A phenylalanine on a loop is the landmark of this site on a DUF1871 family protein from Clostridiaceae. Other nonpolar side chains lie near it, and the adjoining helices carry acidic groups. The binder is an 88-residue minibinder that faces the site with its β-strands. All structures and changes in binding described here come from computational prediction, not from experiment.

Target sequence: MREILDFNTVKKHIDEWDPIDLLAFCPNDEYDGESRMIVDSFHKENDLGKLIYNIFRESFGESTFRKSLEECNQVAQKIMKSIKDLKYKIR

Starting binder: QKIIFKKEIIKKSEDGKQEIRLIFAIYKDKNGNTWVLFRVRRYIKKGNSNYPTPSLILRIKVKDDDDLDALFEEFLKLAEELEEELEQ

At the outset, the binder's Q1, I3, K6, A25, Y27 and L37 surround that phenylalanine, the target's F25. Every mutation below is in the binder.

With K6→R, L37→F and I57→V, the modelled interface improves. Leucine 37 touched only the target's F25, whereas the larger aromatic ring also reaches L22 and C26. Valine 57 keeps the target's L22 and F60 and adds T64, and arginine 6 preserves the hydrogen bond to its F25 backbone. Broader nonpolar contact is a plausible cause, though no mutation is isolated. This variant becomes the best design so far.

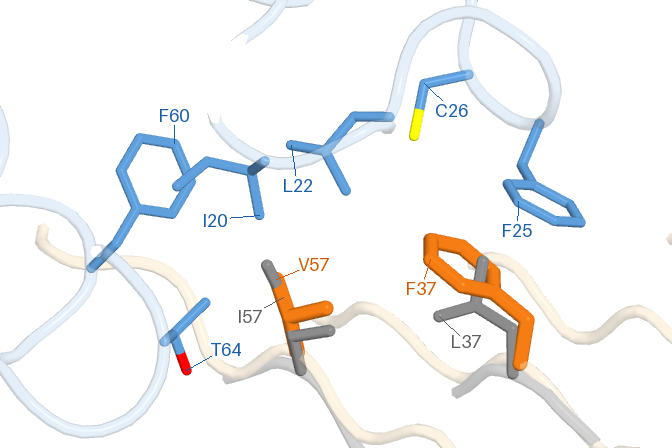
I57→V and L37→F beside the target's L22, F25, C26, F60 and T64, with old side chains gray, new ones orange and target residues blue. In every panel, a dashed line is a polar contact in that particular model; a bond that most other predictions lack is treated as absent in the text.

The variant carrying E8→L, K46→V and S49→H is a poorer predicted binder. Glutamate 8 lay against the target's P27, which leucine only grazes. Histidine 49 gains contact with the target's R36, and position 46 stays clear of the interface. These small shifts do not readily explain the decline.

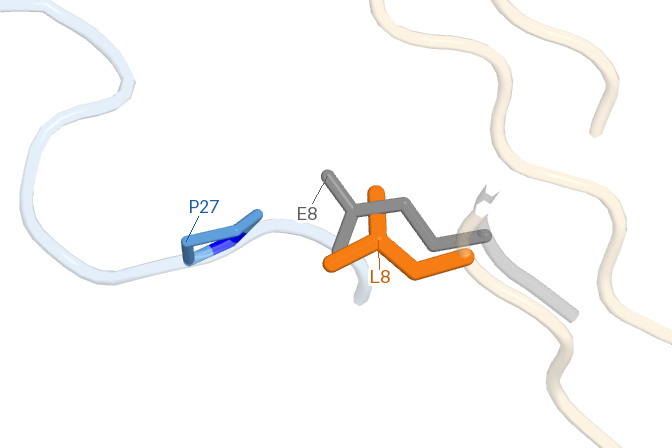
E8→L near the target's P27.

N33→D with K61→R is predicted to be tolerated, leaving the outcome about the same. Neither position holds a steady contact with the target before or after, and the pair is not kept.

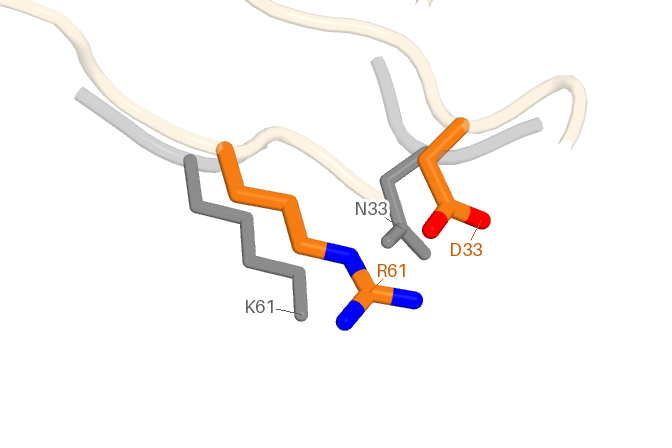
N33→D and K61→R, with no target residue close enough to draw.

Combining E8→I, F37→D and R59→K is predicted to be severely damaging. The model no longer places the binder reliably, so new contacts cannot be read. Aspartate 37 is a likely culprit, since it would put a charge where a ring met the target's L22, F25 and C26.

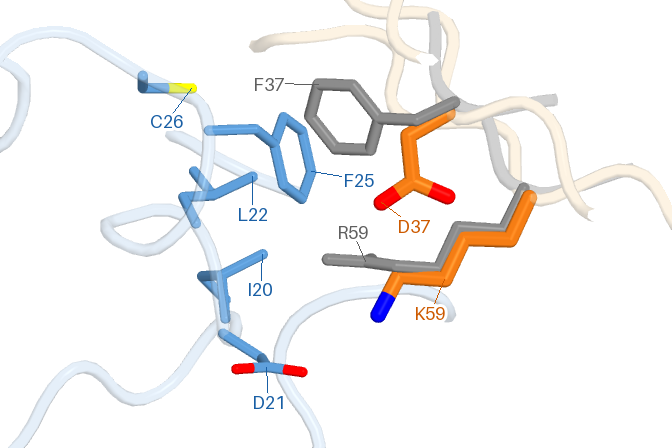
F37→D and R59→K with the target's I20, D21, L22, F25 and C26.

I23→F, R39→Y and S55→D together underperform in silico. Phenylalanine 23 extends from the target's C26 to P27. Tyrosine 39 gains nonpolar contacts but trades a salt bridge with the target's E30 for a hydrogen bond, and aspartate 55 loses the backbone pairing with its S59. The added contact apparently fails to repay these polar losses.

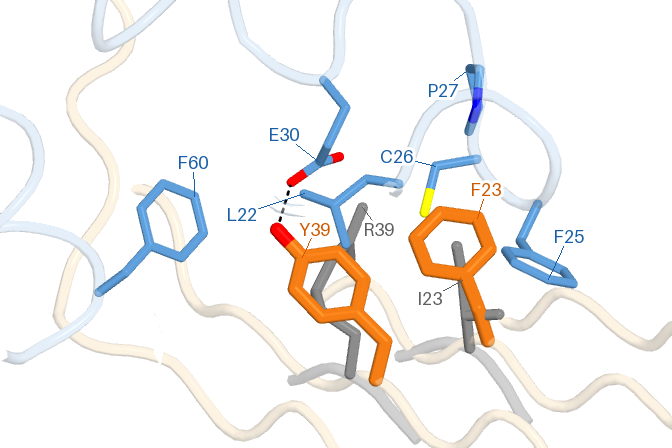
R39→Y and I23→F among the target's L22, C26, P27 and E30.

Under E8→L, A25→E and V57→T, the modelled interface deteriorates sharply, and no dependable arrangement of the complex emerges. Alanine 25 sat against the target's F25, and valine 57 against its L22, F60 and T64. Burying a carboxylate or hydroxyl in such places would probably cost more in lost hydration than it returns.

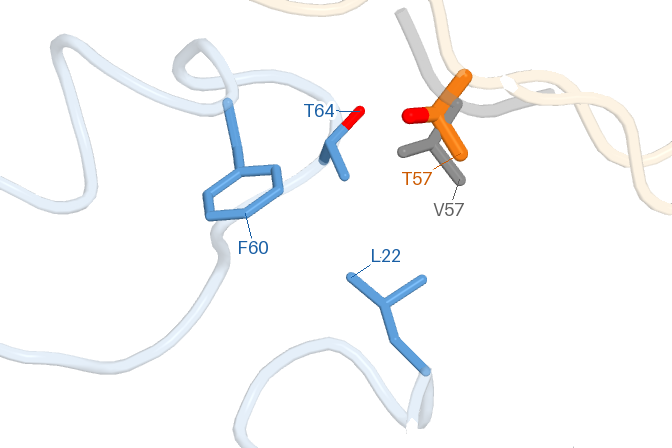
V57→T, laid onto the earlier design's pose, beside the target's L22, F60 and T64.

For E8→S with I23→V, the predicted effect is negative. Serine no longer reaches the target's P27, while valine still touches its C26. Both side chains are shorter, which may leave this stretch of loop less well covered.

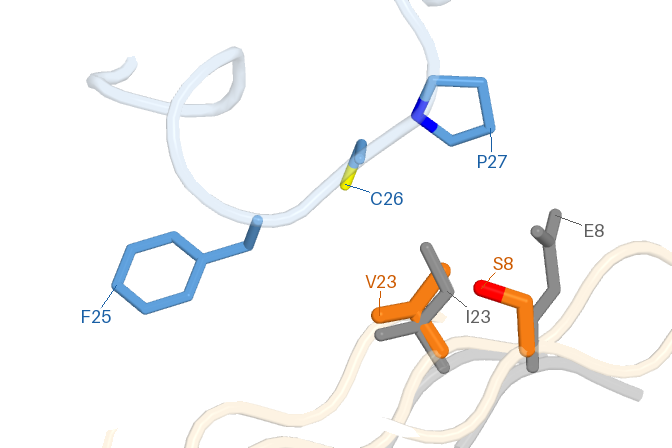
I23→V and E8→S near the target's C26 and P27.

Y27→L, R39→V and Y51→A give a poorer predicted binder. Leucine 27 still meets the target's F25, but valine 39 gives up the salt bridge to its E30, and alanine 51 cannot hydrogen-bond to its D40. The binder's F37 also loses the target's L22 and C26. Any of these losses could contribute.

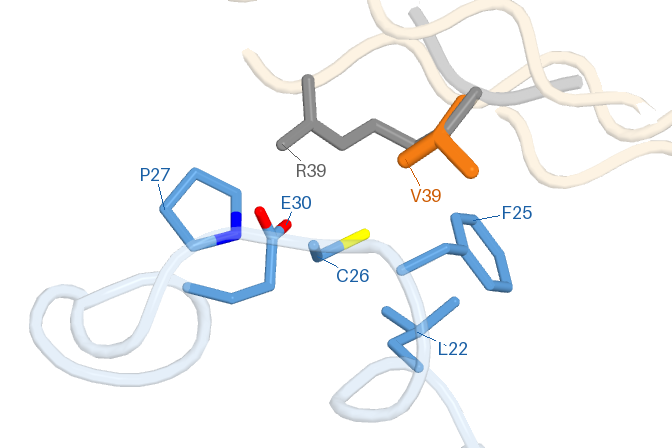
R39→V beside the target's F25 and E30.

The pair I3→W and R59→N has a strongly negative predicted effect. Tryptophan touches the target's F25, as isoleucine did. Arginine 59 donated hydrogen bonds to the target's backbone at I20 and D21, and asparagine, presumably too short, makes no lasting contact. The bulk of tryptophan may add to the cost.

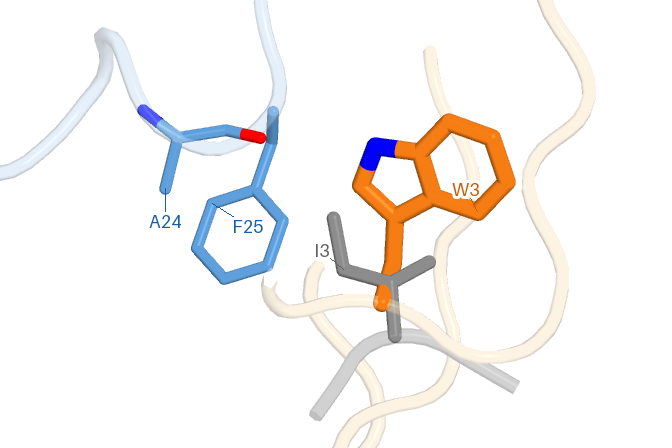
I3→W next to the target's A24 and F25.

A25→P, Y27→F and F37→H underperform by a wide margin in silico. All still contact the target's F25, but the more polar histidine lets go of L22 and C26. Proline also lacks the amide hydrogen used in strand pairing, so it may disturb the binder's sheet.

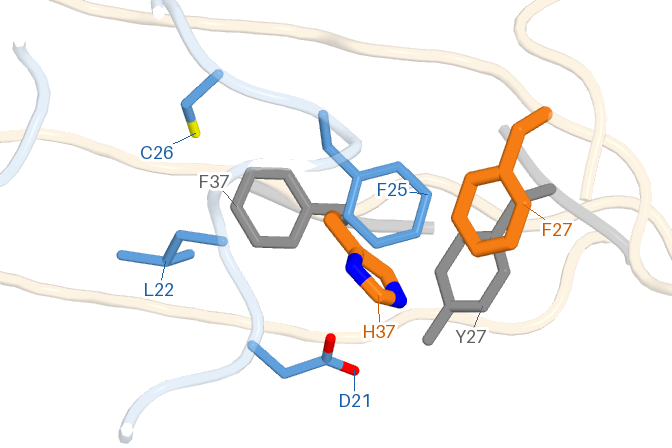
F37→H and Y27→F around the target's L22, F25 and C26.

A25→D with R41→K is predicted to be highly damaging, and the binder's position becomes uncertain. Arginine 41 formed a salt bridge with the target's E34 and a hydrogen bond to its S59. Lysine keeps the charge, so suspicion falls more on aspartate, which again puts an acid beside the target's F25.

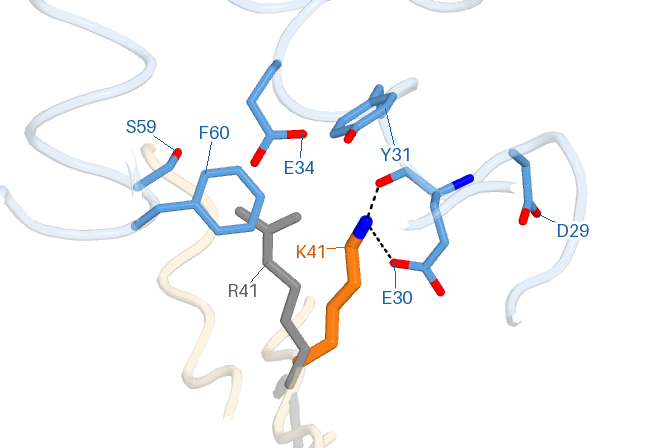
R41→K with the target's E30, E34 and S59.

With Y51→Q, S55→P and V57→I, the modelled interface fares about the same. Glutamine drops the hydrogen bond to the target's D40, proline keeps its F60 but loses the pairing with S59, and isoleucine retains only L22. The contacts do not explain why this costs so little. The best design so far stands.

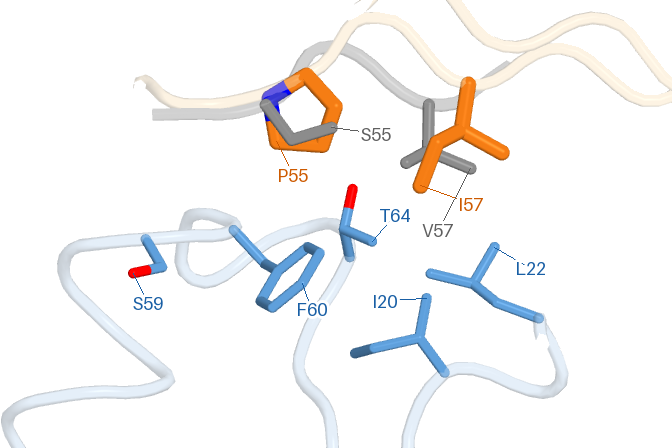
V57→I and S55→P near the target's L22, S59, F60 and T64.

The set Q1→H, R6→L and R59→E is predicted to be damaging. Histidine only brushes the target's F25, and leucine touches it without arginine's hydrogen bond to the backbone. Glutamate cannot donate to the target's I20 and D21 carbonyls. The loop's backbone seems to favor long hydrogen-bond donors.

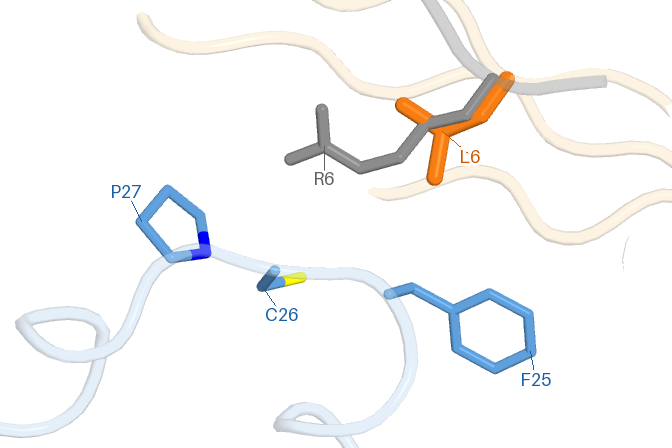
R6→L beside the target's F25, C26 and P27.

R6→K, Y27→H and R59→K make a poorer predicted binder. Lysine 6 keeps the backbone hydrogen bond to the target's F25, and histidine 27 still touches that residue. Lysine 59 holds the target's I20 but not D21, perhaps because an amino group spans less than arginine's forked guanidinium.

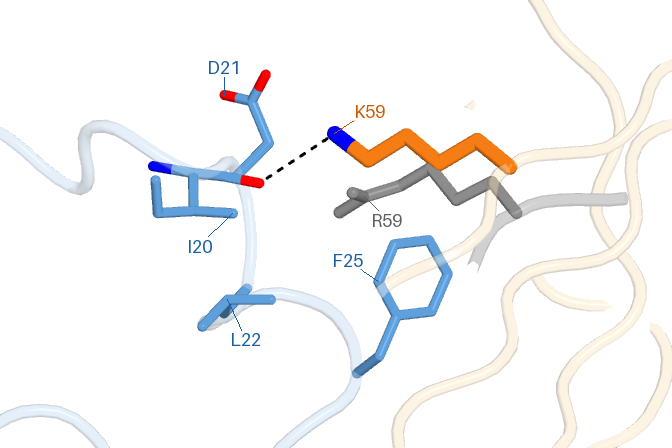
R59→K with the target's I20 and D21.

S49→H, N50→W and S55→T together outperform the best design so far in silico. Positions 49 and 50 had no steady contacts; now histidine rests on the target's R36 and tryptophan skims its G33. The binder's Y51 also gains the target's R36, while threonine 55 keeps serine's contacts. Wider coverage of this helix may be the benefit, although histidine 49 also appeared in a poorer variant. All three are carried forward.

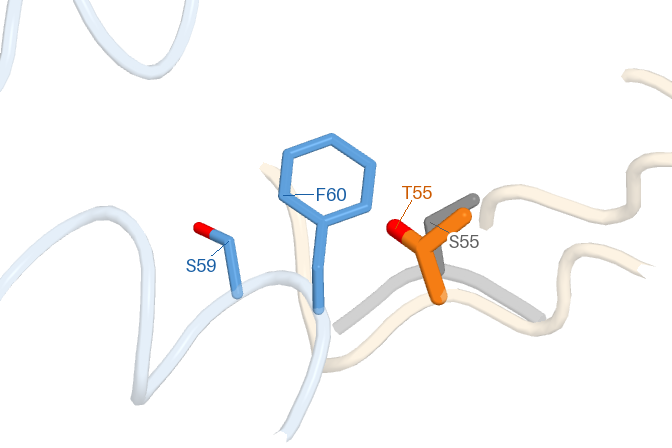
S55→T beside the target's S59 and F60.

When R6→P is paired with Y51→W, the modelled interface deteriorates. Proline loses the hydrogen bond to the target's F25 backbone. Tryptophan keeps the target's M37 but gives up R36 and the bond to D40. Since that bond was lost earlier with little effect, proline in a strand may be the greater liability.

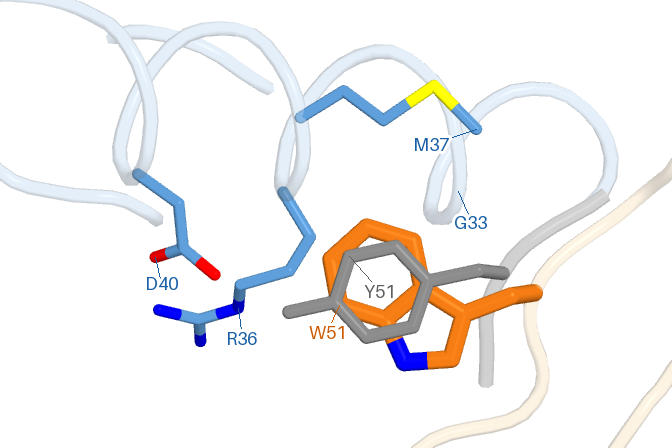
Y51→W near the target's R36, M37 and D40.

Q1→M with T55→S is predicted to be advantageous. Methionine contacts the target's F25, as glutamine did, and serine keeps its S59 and F60. A nonpolar thioether may suit the ring better than an amide, but the contacts reveal no clear cause. This is now the best design so far.

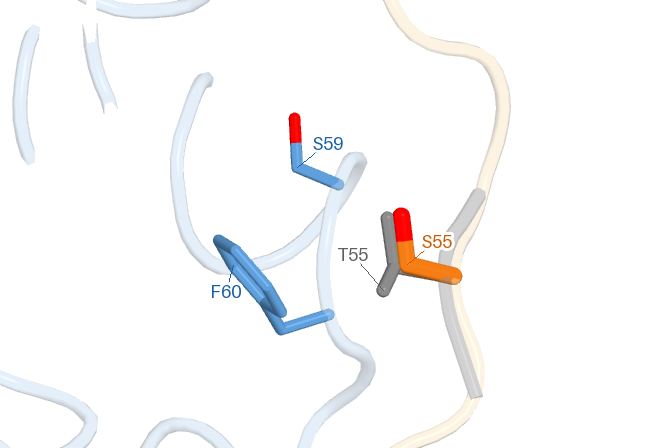
T55→S next to the target's S59 and F60.

I23→T together with S55→T gives a much poorer predicted binder. Isoleucine 23 lay against the target's C26, whereas threonine makes only glancing contact with F25 and C26. Position 55 keeps its partners, which points tentatively to position 23.

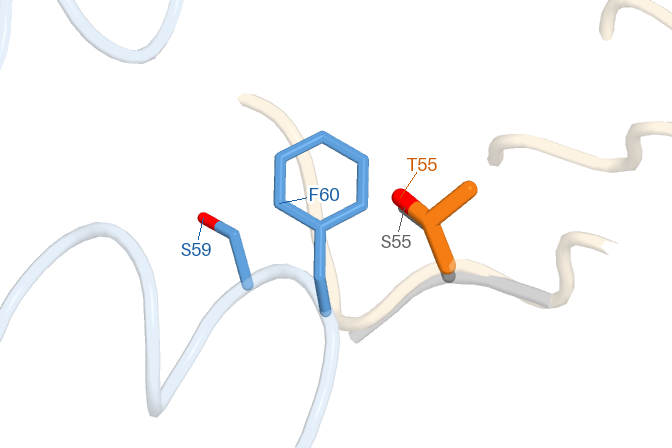
S55→T with the target's S59 and F60.

For I23→T with T34→V, the predicted effect is negative. Threonine 23 touches the target's F25 instead of C26, and position 34 remains out of contact. Both variants with threonine 23 decline, suggesting a need for a nonpolar side chain there. The milder drop here hints that serine suits position 55 better, though T34→V confounds the comparison.

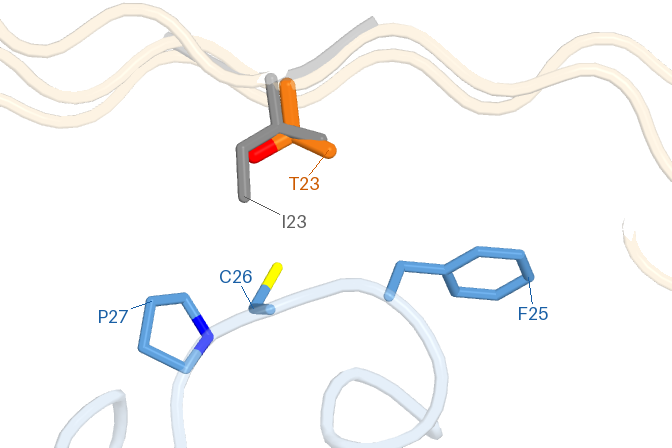
I23→T beside the target's F25, C26 and P27.

The best design overall carries Q1→M, K6→R, L37→F, S49→H, N50→W and I57→V. It is a far better predicted binder than the starting design, and its interface is modelled with confidence.

Final binder: MKIIFRKEIIKKSEDGKQEIRLIFAIYKDKNGNTWVFFRVRRYIKKGNHWYPTPSLVLRIKVKDDDDLDALFEEFLKLAEELEEELEQ

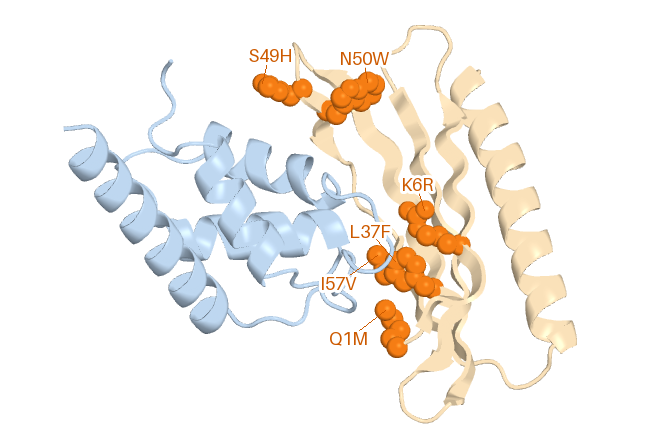
The whole final complex, with the target pale blue, the binder pale orange and side chains that differ from the start as orange spheres.

For this target, the predictions favor a largely nonpolar cradle around its F25, built from the binder's M1, I3, A25, Y27 and F37. Binder position 37 does best with a hydrophobic ring that also reaches the target's L22 and C26. The binder's I23 covers the target's C26, and its V57 fits against the target's I20, L22, F60 and T64.

Around this core, the predictions favor arginines: at binder positions 6 and 59 to donate hydrogen bonds to the loop's backbone, and at 39 and 41 to pair with the target's E30 and E34. The binder's S55 pairs with the target's S59 backbone, while its H49, Y51 and P52 cover the helix bearing the target's G33, R36 and M37. Because mutations came in groups, these preferences remain inferences. The changes to avoid appear to be acids at binder positions 25 and 37, polar side chains at 23, 37 and 57, proline at 6 or 25, and loss of the arginines.